Designing a minibinder against FliW

The target is the flagellar assembly factor FliW from Chlamydiia.

Target sequence: MKAVDELKQRRLFVVDPIKKAIDKKTGLKSDKVVHFSEGLPAFEEVKDFVLINNKEEAPFLWIQAVSMPELAFVAIDPFLICPDYRPEITETDLKSLKVNKKEDVLILSIVNMKDHKAKCITTNLVGVILINWKEKLGKQAIIKNHQSYSIKYAVN

Starting binder sequence: MIIKKIITSSFTNKPRREFWEDLFEFVIEKIKKSPTISKEEKKKLIKELYSEKGLSVLVRLFIELILR

All structures and outcomes described here are computed predictions, and none comes from an experiment.

If we introduce F11A and F19Y into the starting binder, should we expect it to improve? No, expect a decline. The binder's F11, in a loop, has no steady target contact, but F19 in helix 2 lies against the target's F60, W62, V74 and M113. The variant cannot be placed reliably on the target. A tyrosine hydroxyl may be hard to bury in that nonpolar patch, though either replacement could be responsible.

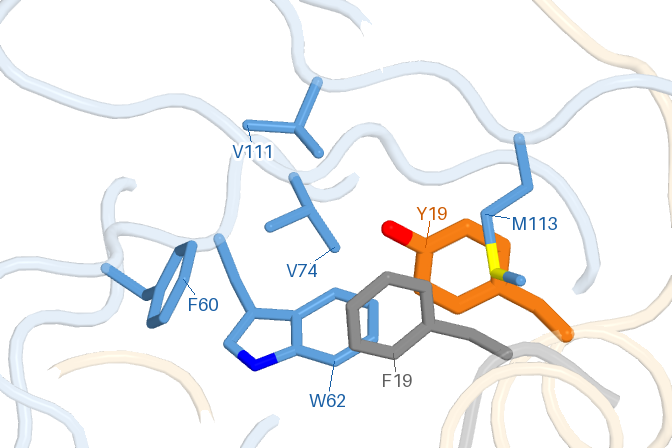
F19Y near the target's F60, W62, V74 and M113, with the old side chain gray, the new one orange and target residues blue. Dashes in these pictures mark polar contacts in a single prediction; only those that persist from model to model count as bonds in the text.

Does E64I improve, impair or maintain binding? It likely maintains it. Neither glutamate nor isoleucine at this helix 4 position makes steady contact with the target, so the added hydrophobic surface seems to have no partner. The starting design remains the current lead.

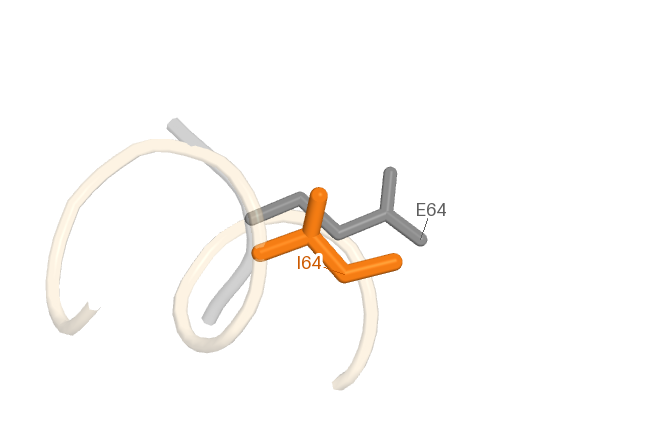
E64I, with no target residue close enough to draw.

Will E18D and F62V let the binder engage the target more strongly? No, the prediction is weaker engagement. The binder's E18 in helix 2 has no lasting contact, whereas F62 in helix 4 rests on the target's P59, F60, I121 and V155. No dependable complex emerges for the variant. Valine probably leaves the ring's space unfilled, but both new residues also suit helices less well, so the cause stays uncertain.

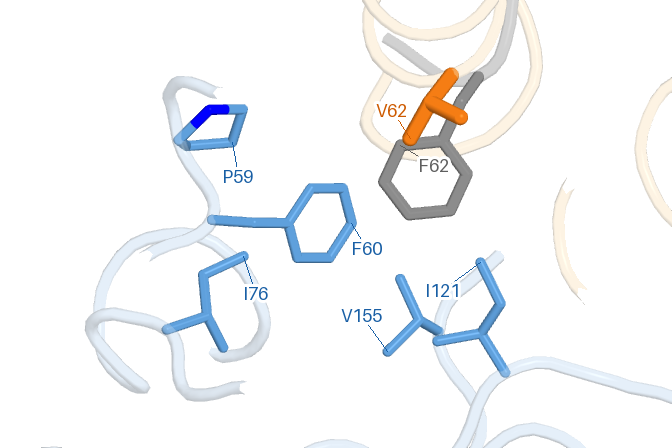
F62V beside the target's P59, F60, I121 and V155.

Is complex formation favoured or disfavoured by P15Y? Neither, according to the prediction. Proline at the start of helix 2 has no steady partner, while tyrosine reaches the target's W62 and A72 and the binder shifts. New contacts alone do not guarantee a gain, and the replacement is left behind.

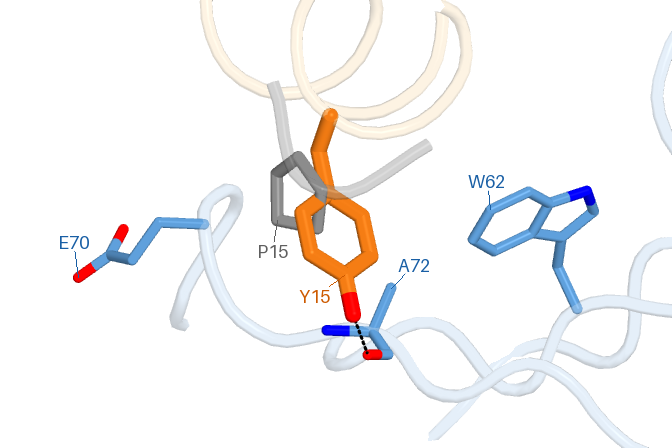
P15Y near the target's W62, E70 and A72.

Should we expect F19M to improve the binder? No, expect a decline. Phenylalanine contacts the target's F60, W62, V74 and M113, and with methionine the binder's placement becomes uncertain. This replacement stands alone and keeps the position nonpolar, which suggests that the patch prefers a flat, rigid ring to a flexible chain.

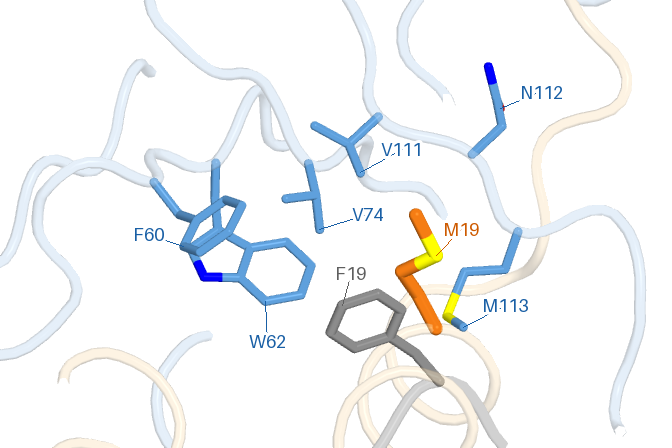
F19M among the target's F60, W62, V74 and M113.

Is L67F likely to improve, impair or maintain binding? It likely impairs it. Leucine near the end of helix 4 sits against the target's L80 and I81, and the phenylalanine variant finds no convincing position. The ring may be too bulky or the wrong shape for this spot.

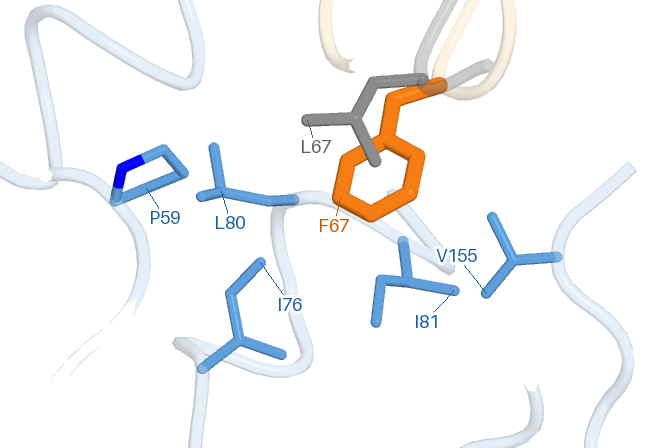
L67F near the target's L80 and I81.

Will F26L strengthen the binder's hold on the target? No, it is predicted to hold about as strongly. The binder moves, but leucine in helix 2 meets the target's K119 and I121 just as phenylalanine does. An aromatic ring appears unnecessary here. The current lead keeps F26.

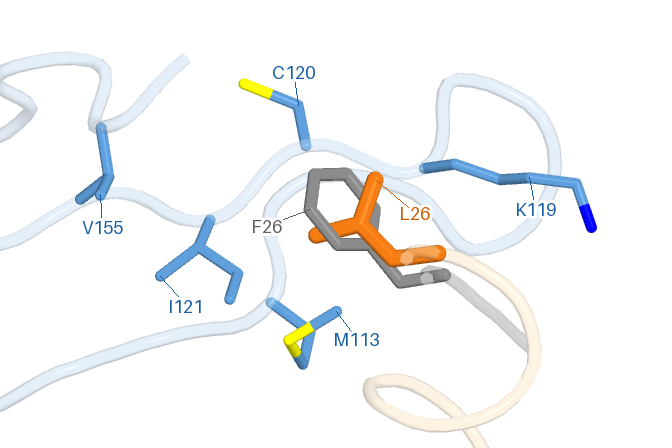
F26L beside the target's K119 and I121.

Does T8S favour or disfavour complex formation? Neither; formation is expected to be unaffected. Threonine and serine at this helix 1 position both lack steady target contacts, so the lost methyl group probably matters little.

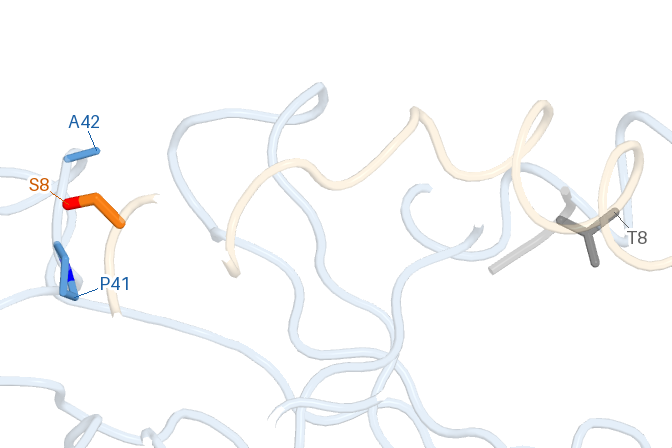
T8S near the target's P41 and A42, with the old binder laid onto the new pose.

If we introduce R16K and L23I, should we expect an improvement? No, expect a decline. Both lie in helix 2, where R16 forms a salt bridge with the target's E57 and leans on its W62, and L23 touches its F60 and M113. The variant yields no trustworthy arrangement with the target. Charge and hydrophobicity are conserved, so shape may matter, but the two effects cannot be separated.

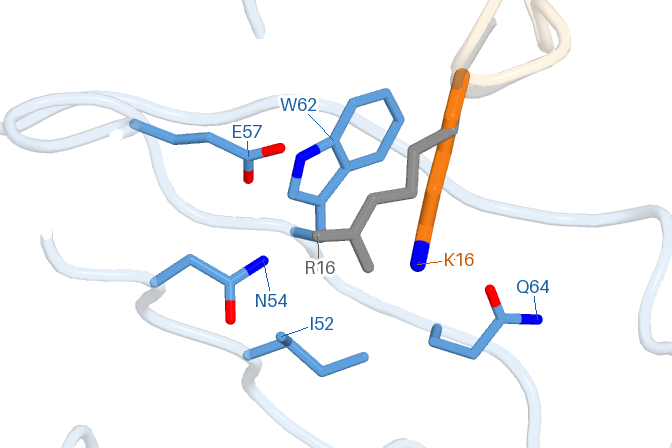
R16K near the target's E57 and W62.

Do F11L and R16N improve, impair or maintain binding? They likely maintain it. Position 16 gives up the target's E57 and W62 for a backbone-to-backbone hydrogen bond with its A72 and contact with its V74. The binder's position 11, previously without a steady partner, now touches the target's G127.

As the binder shifts, its I7 reaches the target's H146, and its N13 bonds to the backbone of the target's P41 and rests on its F73. Binder F19 loses target W62. These gains may offset the losses, and neither replacement is kept.

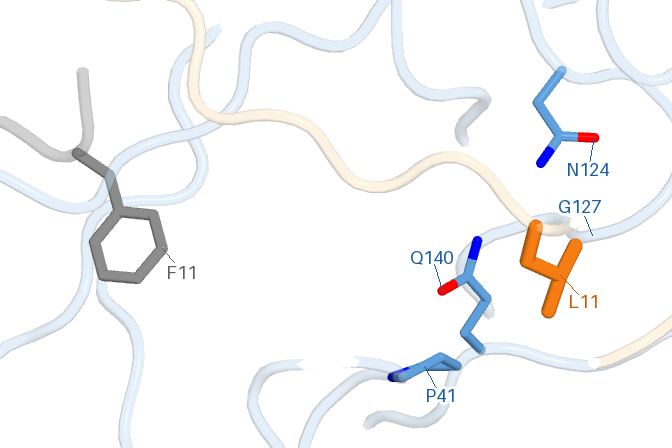
F11L near the target's P41 and G127, with the old binder laid onto the new pose.

Will V59T let the binder engage the target more strongly? Yes, stronger engagement is predicted. Valine in helix 4 only grazes the target's E56, A58 and P59. Threonine, with the binder repositioned, hydrogen bonds to the backbone of the target's E56 and fits against its E57 and A58. The side chains are similar in size, so the hydroxyl finding a backbone partner is a plausible reason. This variant becomes the current lead.

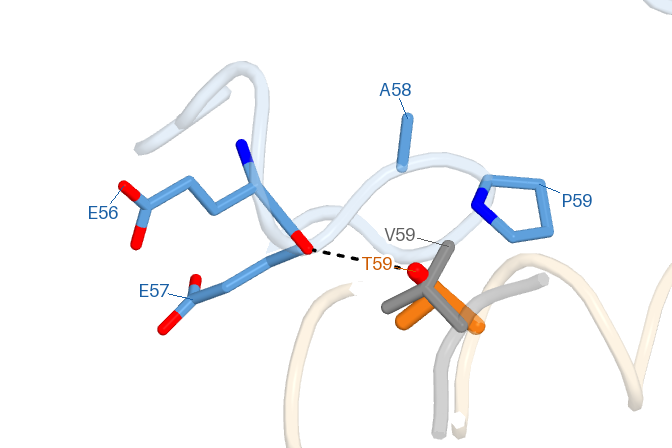
V59T beside the target's E56, E57, A58 and P59.

Is complex formation favoured or disfavoured by adding L55E? It is predicted to be disfavoured. In the current lead, this helix 4 leucine just brushes the target's E56 and E57. With glutamate there, the complex can no longer be modelled with confidence. Repulsion among neighbouring negative charges is a reasonable explanation.

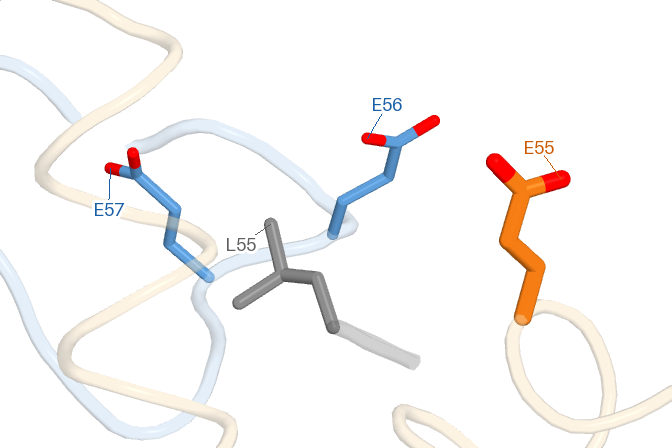
L55E near the target's E56 and E57, with the variant laid onto the earlier design's pose.

If we introduce W20Y and F26I, should we expect the binder to improve? Yes, a large improvement is expected. In helix 2, tryptophan lies against the target's E57 and F60, whereas tyrosine both contacts and hydrogen bonds to its E57 and W62. Isoleucine keeps phenylalanine's contacts with the target's K119 and I121 and adds its M113.

The binder also resettles, bringing its F11, F19 and L55 against the target's E57, V111 and E56, respectively. The new hydrogen bonds and wider packing could both contribute, and neither replacement is tested alone. Both join T59 in the current lead.

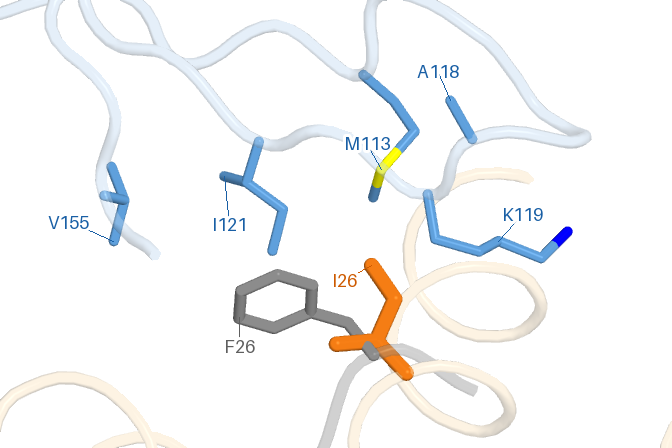
F26I beside the target's M113, K119 and I121.

Do R16K and E64I improve, impair or maintain binding? They likely impair it severely. Lysine retains arginine's salt bridge to the target's E57 and contact with its W62, and binder position 64 still has no steady partner. The binder shifts and its F11 leaves the target's E57. E64I made little difference in the starting design, which casts suspicion on lysine, but the contacts hardly explain so large a drop.

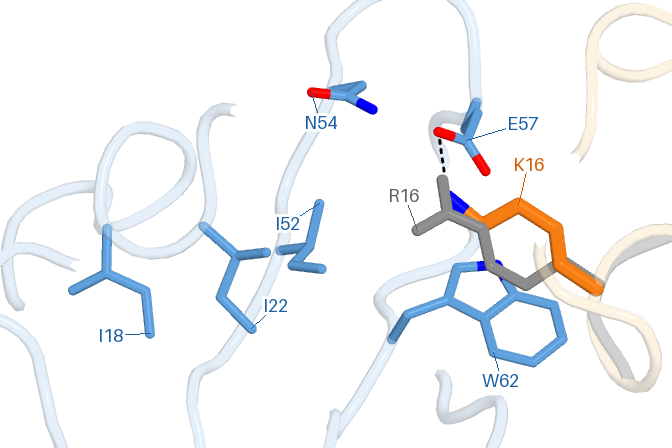
R16K near the target's I52, E57 and W62.

Will R16K with Y50F give stronger engagement? No, it is predicted to be much weaker. Lysine again keeps the target's E57 and W62, and position 50 in helix 3 has no steady target contact before or after. The binder moves, and its F62 loses the target's I76. Every variant containing R16K declines, hinting that arginine's broad guanidinium group offers more than charge, although lysine is never tested alone.

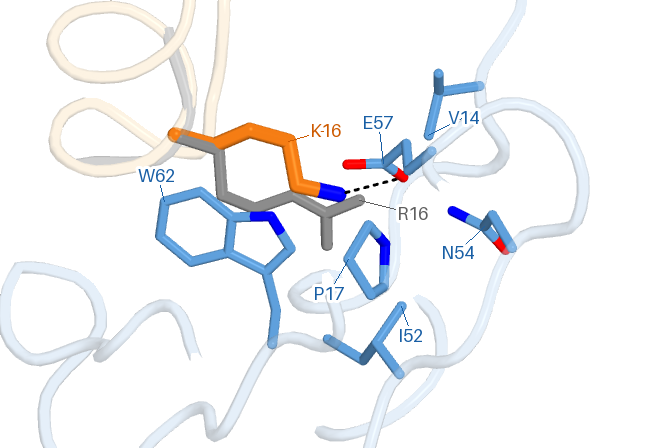
R16K near the target's E57 and W62, with the old binder laid onto the new pose.

Is complex formation favoured or disfavoured by K43E? Neither; no meaningful change is predicted. This helix 3 position makes no lasting target contact with either charge, which probably explains the tolerance. The current lead stands.

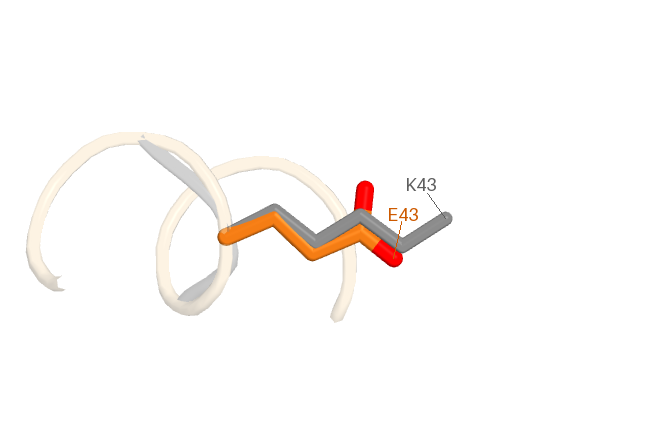
K43E, with the old binder laid onto the new pose and no target residue close enough to draw.

Should we expect R16A and R68Y to improve the binder? No, expect a steep decline. Alanine still touches the target's W62 but cannot form the salt bridge to its E57. The binder's terminal residue, previously without a steady contact, now skims the target's A3 and L80, and binder P15 gains target A72. The lost salt bridge is a plausible cause, though R68Y may contribute and the earlier R16N variant coped without it in a shifted arrangement.

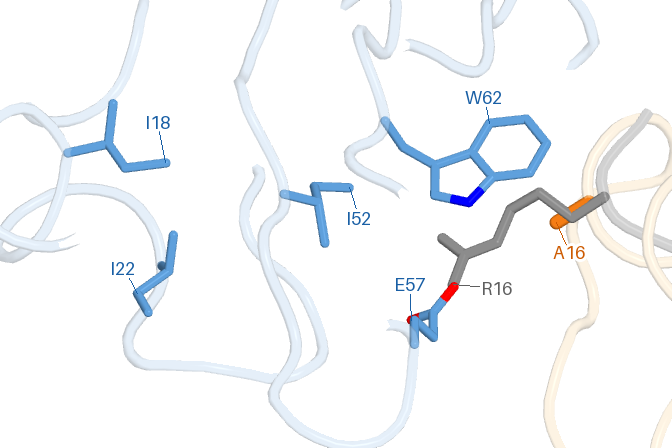
R16A near the target's E57 and W62.

Do T59S and I66V improve, impair or maintain binding? They likely impair it greatly. In the current lead, T59 hydrogen bonds to the backbone of the target's E56 and A58 and presses against its E57 and F60. Serine keeps the bonds but loses that packing. Further along helix 4, valine keeps isoleucine's contact with the target's N156 but loses its V155. The binder shifts and its L67 gains the target's I81. Each replacement removes a carbon, so a looser fit at either site could explain the decline.

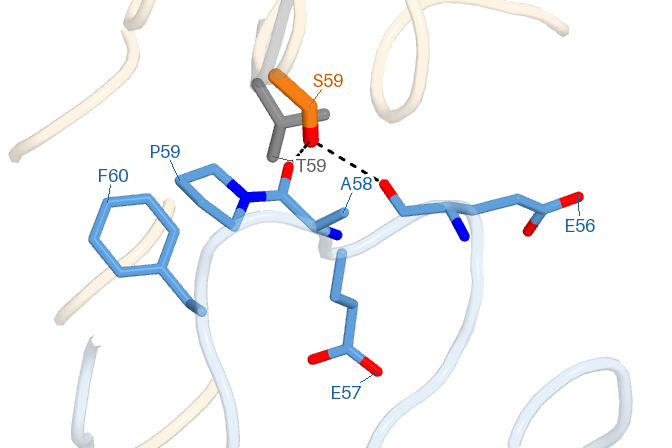
T59S beside the target's E56, E57, A58 and F60.

The best design overall carries W20Y, F26I and V59T. It has a confidently modelled interface and is predicted to bind far better than the starting design.

Final binder sequence: MIIKKIITSSFTNKPRREFYEDLFEIVIEKIKKSPTISKEEKKKLIKELYSEKGLSVLTRLFIELILR

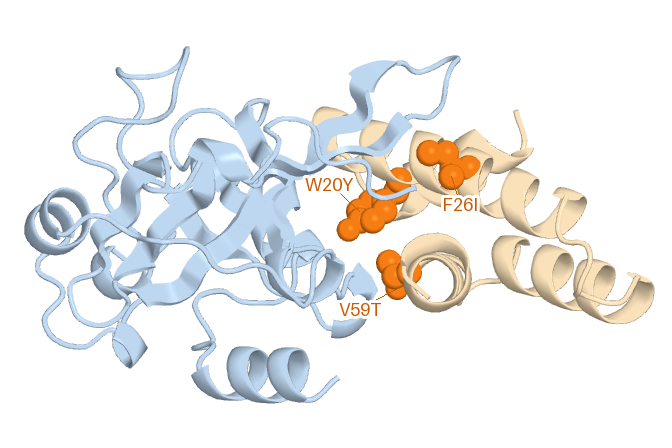
The final complex, with the target pale blue, the binder pale orange and side chains that differ from the start as orange spheres.

For this target, the predictions favour nonpolar side chains of particular shapes on binder helices 2 and 4. Phenylalanine at 19 covers the target's F60, W62, V74, V111 and M113, and phenylalanine at 62 covers its P59, F60, I76, I121 and V155. Around them, the favoured design has leucines at 23 and 67 and isoleucines at 26 and 66, although position 26 also accepted leucine earlier.

The predictions also favour polar groups that both bond and pack around the target's E56 to W62: threonine at binder position 59 for the backbone, tyrosine at 20 for E57 and W62, and arginine at 16 for the E57 salt bridge. Support for the last two comes from paired replacements.

They argue against methionine at binder position 19, phenylalanine at 67 and a negative charge at 55. Less directly, they discourage tyrosine at 19, lysine or alanine at 16, and smaller side chains at 59, 62 and 66. The replacements tried alone at 8, 43 and 64, which lack steady target contacts, offer no predicted gain.